# An antibody Fv against a HicB family antitoxin

A glutamate on a helix of the target sits in the middle of this site, ringed by polar and aromatic side chains of the antibody. The target is a type II toxin-antitoxin system HicB family antitoxin from Lachnospiraceae, possibly a single domain of it. All structures and binding effects described here are computed, and none has been measured.

Target sequence: MEKGNCYIYPAILTYEPQQEISVVFPDLNCATSGVDEKDAINSARELLECVLCGLKADNEDIPKPTNISDIKLKSNEKAVLIDFKC

Starting Fv: VH: EVQLVESGAEVKKPGASVKVSCKASGYTFTFMNLHWVRQAPGQRLEWMGWINASSGSTKYSQKFQDRVTITRDTSASTAYMELSSLRSEDTAIYYCARKQLKRDLGGIYKFTKPLYYWGQGTLVTVSS VL: QSALTQPASVSGSPGQSITISCTGTSSDVGNYNYVSWFQQHPGKAPKLMLYDVSIRPSGVSSRFSGSKSGNTASLTISGLQAEDEADYYCSSYVGQYVSVFGGGTKLTVL

Folding the sequences together gives this model.
Amino acid sequence: MEKGNCYIYPAILTYEPQQEISVVFPDLNCATSGVDEKDAINSARELLECVLCGLKADNEDIPKPTNISDIKLKSNEKAVLIDFKC
Amino acid sequence: EVQLVESGAEVKKPGASVKVSCKASGYTFTFMNLHWVRQAPGQRLEWMGWINASSGSTKYSQKFQDRVTITRDTSASTAYMELSSLRSEDTAIYYCARKQLKRDLGGIYKFTKPLYYWGQGTLVTVSS
Amino acid sequence: QSALTQPASVSGSPGQSITISCTGTSSDVGNYNYVSWFQQHPGKAPKLMLYDVSIRPSGVSSRFSGSKSGNTASLTISGLQAEDEADYYCSSYVGQYVSVFGGGTKLTVL
Repeated sequence: MEKGNCYIYPAILTYEPQQEISVVFPDLNCATSGVDEKDAINSARELLECVLCGLKADNEDIPKPTNISDIKLKSNEKAVLIDFKC
Repeated sequence: EVQLVESGAEVKKPGASVKVSCKASGYTFTFMNLHWVRQAPGQRLEWMGWINASSGSTKYSQKFQDRVTITRDTSASTAYMELSSLRSEDTAIYYCARKQLKRDLGGIYKFTKPLYYWGQGTLVTVSS
Repeated sequence: QSALTQPASVSGSPGQSITISCTGTSSDVGNYNYVSWFQQHPGKAPKLMLYDVSIRPSGVSSRFSGSKSGNTASLTISGLQAEDEADYYCSSYVGQYVSVFGGGTKLTVL
């Protein structure tokens, strides 16, 4: 976690035929989805902001992000970094 | 219980601005984004933007980004939507609303895609 | 102007079941599980009755159920009550905070 409250977490996008793209934050136990990759990433950024701001408002520990290179991916998955500055 | 209470109806002339308030209660105001949508007569609901109540960051629909400003006052648990350069087409009911963060059967927290809690609506009439 | 097609009205007697249809395309109802249903009484805000096709919000009666097949979603209300008389709108999220909506169905309980 950087000074200036920049937060960067990996998210896992899962692609299935003829349905929305699922997004999971492995470190934050939360998920969202989108109709395409752009929408999924935008939804993930909104979710990340809400979860992190909520944790800070409750004075809870903010989980440390997993390094994106350490994430094991299935053939229909993609890892992306989602950033937020509070 | 979650409540979103909006300010009263407004009548405005073209070219003016309107500022609608939305007072939240029944939850911690800073935990959830507040969204603004409108419904013109005979038209569909139309999303305008959201604000993160904690940080104050915003996202606006492309249609409204040049005319809408969403703000909040955390000490009053209140969000505001200001729409400038009003036209007759802006006559609508304006709602504040929020999503819900629900825990699924697998224990994962998920945003609802639709807006879950709604204010009562504020009629804004723009006429000469 | 409706992107989703609903019947203009339906009616039923107390205790009956009715179904309201919502027909879209593969670009919305068909490809995504983002169908929602809203109930709106006159002068009131929309109330979310179902989302993600079939999920009921807390406090919504189990008399309300939803499904879809192909490009058509359905809201079924069993055991009709007088209070169910309202306008019902379907919607489908299509990305970028945009949803397409049906034109609404007026339910009359006779």

Antibody residues carry H: or L: for the heavy or light chain and are numbered sequentially along each. Target residues have no prefix.

That glutamate is E46. In the starting model it forms a salt bridge with H:K99 and hydrogen-bonds to H:N33, H:H35 and L:Y97. CDR-H3 runs along the neighboring strand from N29 to S33, while the light chain covers Q19, E20, V35 and D39. Each variant is one mutation of the current lead and is compared with it.

## CDR-L3 near D39

L:G95K is predicted to destabilize the complex severely. The glycine only grazes V35 and D39, and with lysine the model finds no reliable binding arrangement. A positive charge might seem to suit the nearby aspartate, but the loop may lack room for a side chain or need a backbone shape that favors glycine.

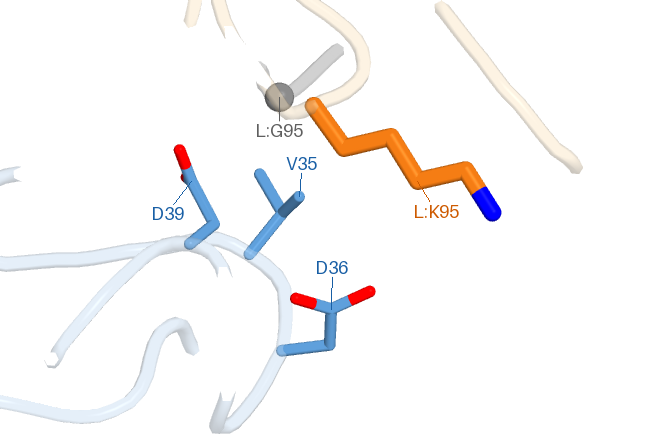
L:G95K beside V35, D36 and D39, with the old side chain in gray, the new one in orange and target residues in blue. Each close-up shows one of several predicted models, with close polar atoms joined by dashes; a bond that most other predictions lack is treated as absent in the text.

Next door, L:Q96H is predicted to be neutral. Histidine keeps the backbone hydrogen bond to D39, trades glutamine's bond to N42 for one to D36, and rests against K38 and D39. L:Y97 stops packing on E46. The gains and losses apparently cancel, and the starting design remains the lead.

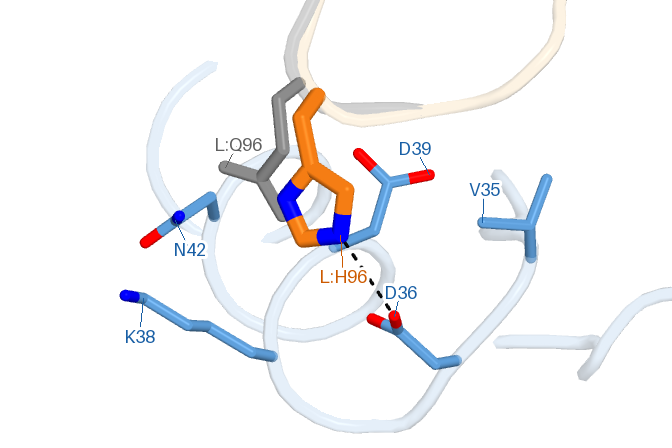
L:Q96H with target residues D36, K38, D39 and N42.

## Between the strand and the helix

In CDR-H3, H:K113H is expected to enhance affinity. Histidine retains lysine's hydrogen bond to the S33 backbone and gives up the one to S43. Elsewhere, H:M32 now packs on C50 and the H:F111 backbone bonds to T32. The shorter, less flexible side chain may let the loop settle more closely along the strand. This variant becomes the current lead.

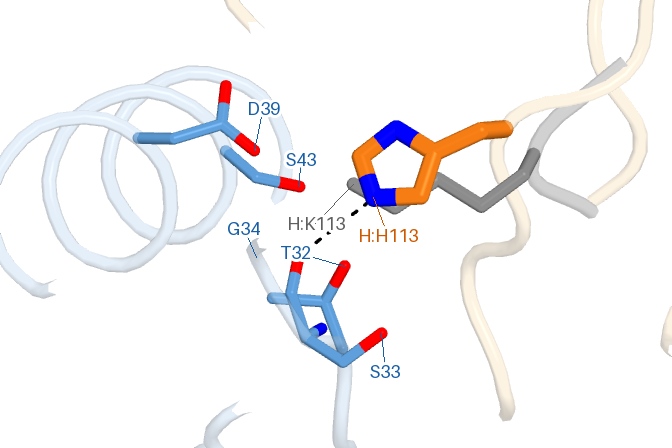
H:K113H with target residues T32, S33, G34 and S43.

On that background, H:F111Y is expected to leave affinity essentially unchanged. Phenylalanine lies against T32, E46 and L47, with its backbone bonded to A31 and T32. Tyrosine keeps this arrangement, apart from the packing on T32, and adds a hydrogen bond to E46. The new bond may only repay the cost of taking a hydroxyl out of water, and phenylalanine stays.

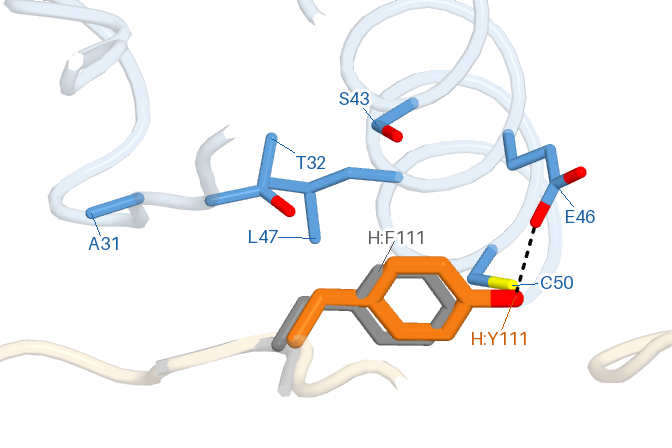
H:F111Y among A31, T32, E46 and L47.

The CDR-L3 variant L:Y93K is far less likely to bind, by the model. Tyrosine covers V35 and D39 and hydrogen-bonds to the aspartate, whereas the lysine variant yields no dependable pose. Presumably a flexible, charged chain cannot replace the ring's broad surface, even with an acidic partner close by.

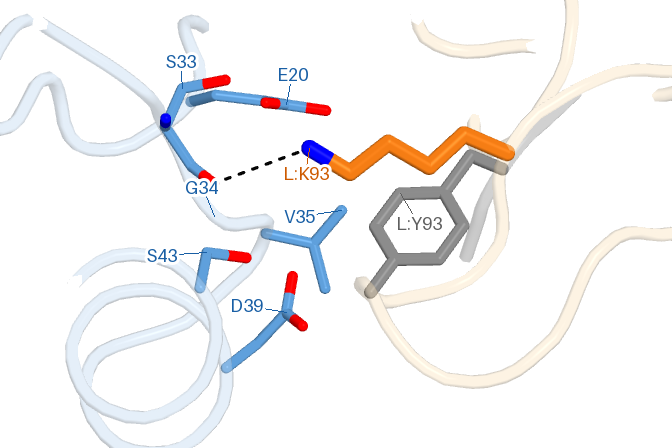
L:Y93K near V35, D39 and S43.

H:F111E is predicted to be deleterious. The backbone bonds to A31 and T32 survive, but the ring's packing is gone and a carboxylate now sits close to E46. H:G107 also loses its bond to N29, and H:Y109 its packing on C30. Charge repulsion and the missing nonpolar surface probably both contribute.

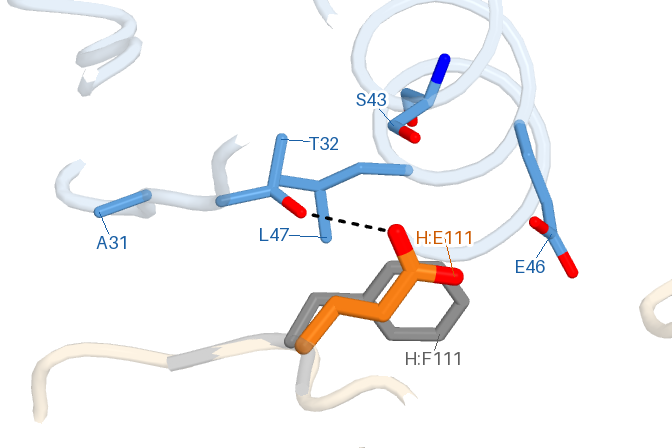
H:F111E with target residues T32, E46 and L47.

## CDR-L1 over E20 and V35

With L:Y32F, the model expects no appreciable change in affinity. Phenylalanine lies on E20 and V35 as tyrosine does, and also reaches Q19. Across the interface, H:N33, H:H35 and H:W50 gain contacts with C50 or E46, while H:F31 and H:M32 lose their packing on C53 and C50, respectively. The hydroxyl seems dispensable here, but the lead keeps tyrosine.

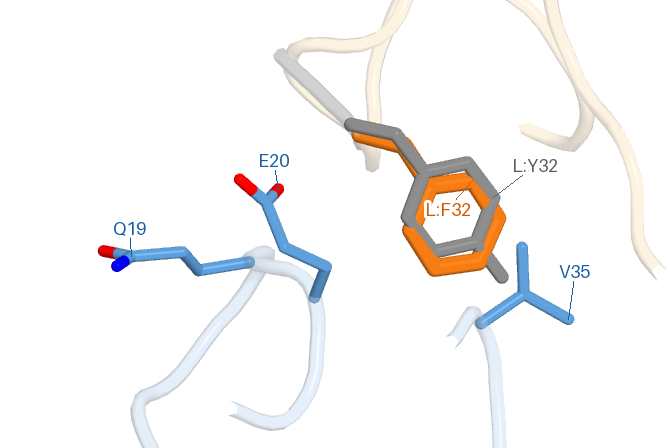
L:Y32F beside Q19, E20 and V35.

L:Y32V is expected to be a weaker binder. Valine still touches E20 and V35, L:N31 picks up a contact with Q18, and H:M32 leaves C50. The same partners need not mean the same coverage: a small branched side chain probably buries less of this patch than a ring does.

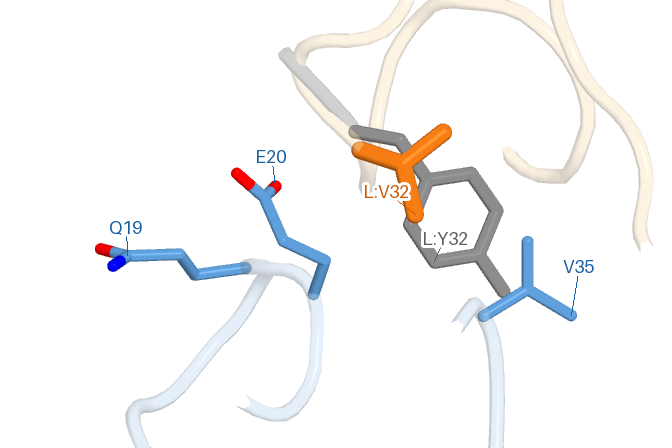
L:Y32V with target residues Q19, E20 and V35.

For L:Y32E, the prediction is a steep drop in affinity. Glutamate no longer packs on E20 and only brushes V35, and the neighboring L:N33 loses its backbone bond to E20. The series suggests that this position needs an aromatic face, and that an acid adds a further penalty so near E20.

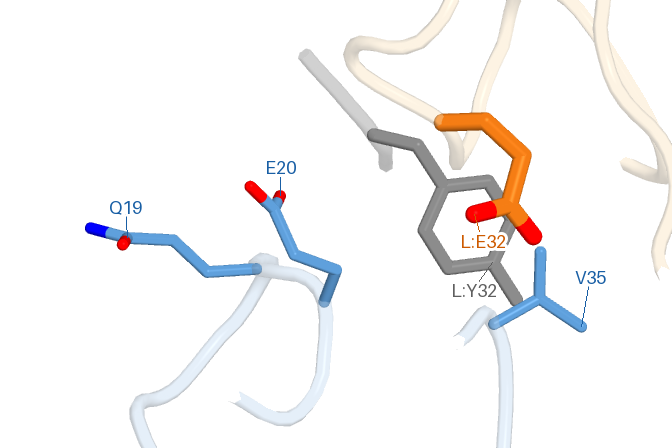
L:Y32E shown against Q19, E20 and V35.

## The CDR3 loops

L:G95H is predicted to be strongly deleterious. Like glycine, histidine makes only glancing contact with V35 and D39. L:Y32 gains a hydrogen bond to the V35 backbone and H:F111 loses its packing on T32, which hardly explains so large an effect. Taken with the lysine result, it points to a need for glycine's small size or conformational freedom.

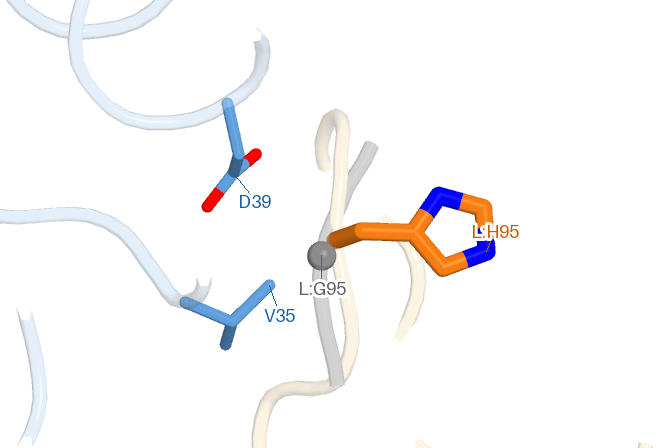
L:G95H beside V35 and D39.

H:F111I is expected to reduce affinity. Isoleucine still packs on E46 and L47, but the contact with T32 and the backbone bonds to A31 and T32 disappear. L:Q96 gains a bond to N42 and L:Y97 loses its bond to E46. Hydrophobicity alone appears insufficient, since only the aromatic residues tried here preserve both the helix packing and the strand pairing.

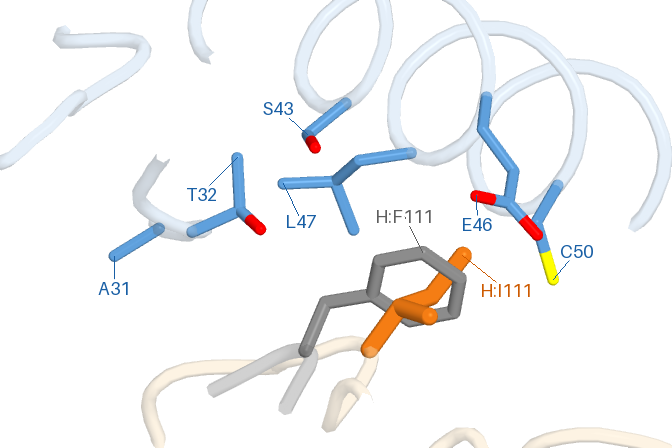
H:F111I among A31, T32, E46 and L47.

L:S99H is predicted to stabilize the complex. Neither serine nor histidine makes a persistent contact with the target. L:Y32 gains a bond to the V35 backbone and L:Y97 loses its bond to E46, but each change also appears in a variant that fares worse, so the contacts do not explain the gain. An indirect effect on loop packing is possible. The mutation joins H:K113H in the current lead.

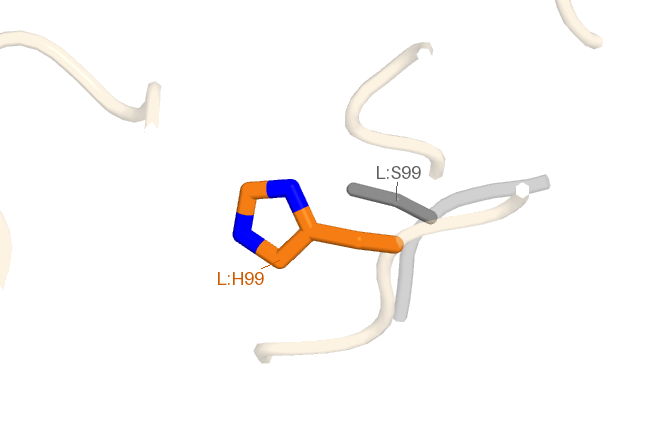
L:S99H, with no target residue near enough to be drawn.

## The CDR1 loops

L:Y34W is expected to be a much weaker binder. Tyrosine packs on E20, G34 and V35 and hydrogen-bonds to S33 and the G34 backbone. Tryptophan keeps that packing and the S33 bond but loses the bond to G34, while H:W50 gains one to E46. L:N31 and L:N33 also lose their backbone bonds to Q19 and E20, respectively, suggesting that the larger ring pushes CDR-L1 out of place.

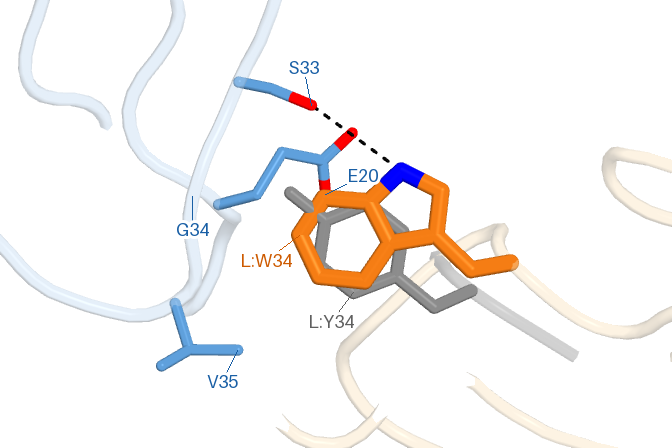
L:Y34W with target residues E20, S33, G34 and V35.

At the same position, L:Y34F is predicted to be neutral. Phenylalanine gives up the hydroxyl's bonds to S33 and G34, yet packs along E20, S33, G34 and V35 with the neighboring contacts intact. Ring size therefore seems to matter more than hydrogen bonding, which supports crowding as the trouble with tryptophan. Tyrosine is retained.

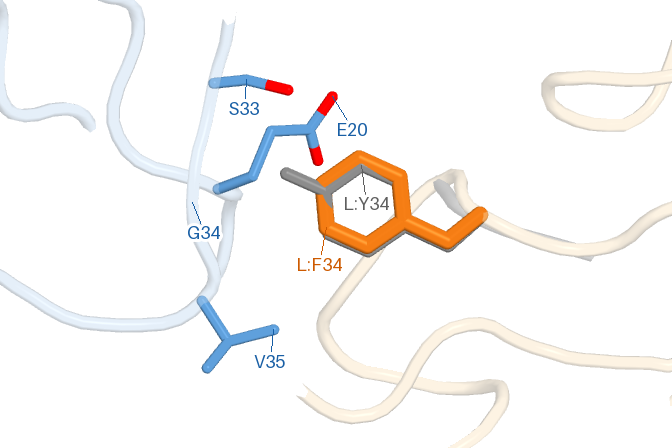
L:Y34F beside E20, S33, G34 and V35.

L:V29I has no clear effect on predicted affinity. Neither side chain engages the target consistently, and the loop seems to absorb the extra carbon without altering the interface. The lead keeps valine.

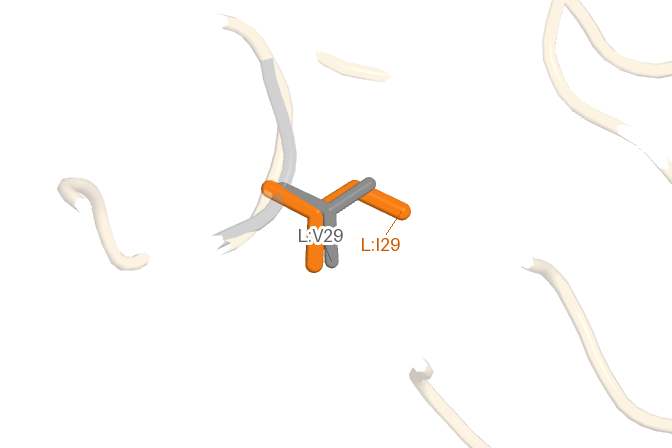
L:V29I, where no target residue lies close enough to show.

By the model, H:N33S is about as likely to bind as the current lead. Asparagine hydrogen-bonds to E46 and packs against it, while serine keeps only the bond. A small polar residue appears to be enough here, though the mutation is not carried forward.

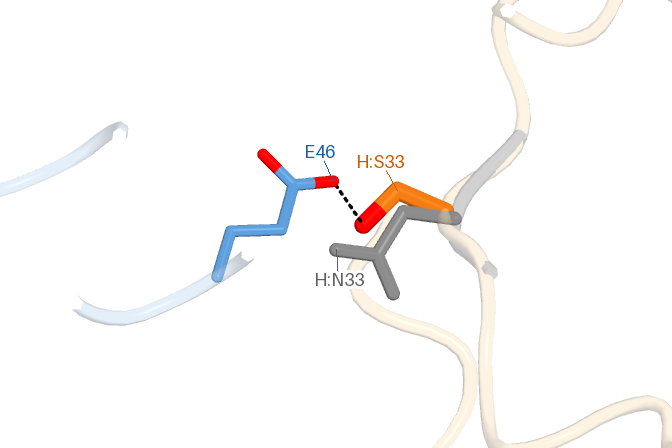
H:N33S next to E46.

## The interface as a whole

The best design carries H:K113H and L:S99H. It is expected to be a stronger binder than the starting Fv, and its interface is modelled with confidence.

Final Fv: VH: EVQLVESGAEVKKPGASVKVSCKASGYTFTFMNLHWVRQAPGQRLEWMGWINASSGSTKYSQKFQDRVTITRDTSASTAYMELSSLRSEDTAIYYCARKQLKRDLGGIYKFTHPLYYWGQGTLVTVSS VL: QSALTQPASVSGSPGQSITISCTGTSSDVGNYNYVSWFQQHPGKAPKLMLYDVSIRPSGVSSRFSGSKSGNTASLTISGLQAEDEADYYCSSYVGQYVHVFGGGTKLTVL

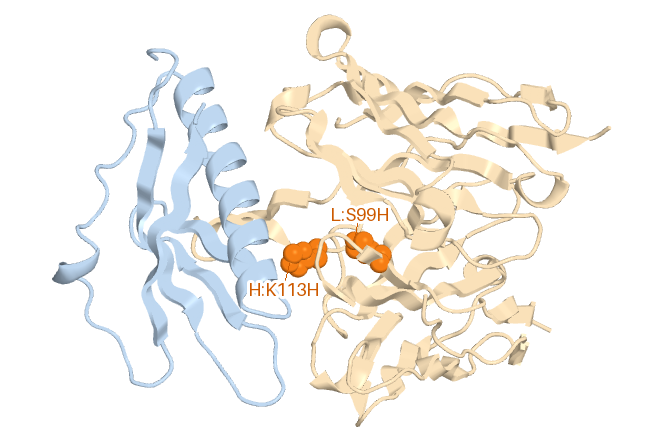
The final complex, with the target in pale blue, the binder in pale orange and the side chains that differ from the start as orange spheres.

On the heavy chain, the predictions favor an aromatic ring at H:111, lying against E46 and L47 while the CDR-H3 backbone pairs with the strand from N29 to T32. E46 is met by a small hydrogen-bonding residue at H:33, either asparagine or serine, and by H:K99. That salt bridge persists in the final model, as does the packing of H:F31 on C53, G54 and A57, but neither position is tested. Histidine is preferred to lysine at H:113, beside the S33 backbone.

On the light chain, the model favors tyrosine or phenylalanine at L:32 and L:34 over E20 and V35, tyrosine at L:93 against D39, and glycine at L:95. L:96 accepts glutamine or histidine, each keeping the backbone bond to D39. Histidine is favored at L:99, apparently for indirect reasons.

The predictions argue against acids near E20 or E46, aliphatic replacements for the rings at L:32 and H:111, tryptophan at L:34, and bulky side chains at L:95. Although the site is acidic, lysine at L:93 or L:95 is strongly disfavored, so shape and backbone fit appear to count for more than added positive charge.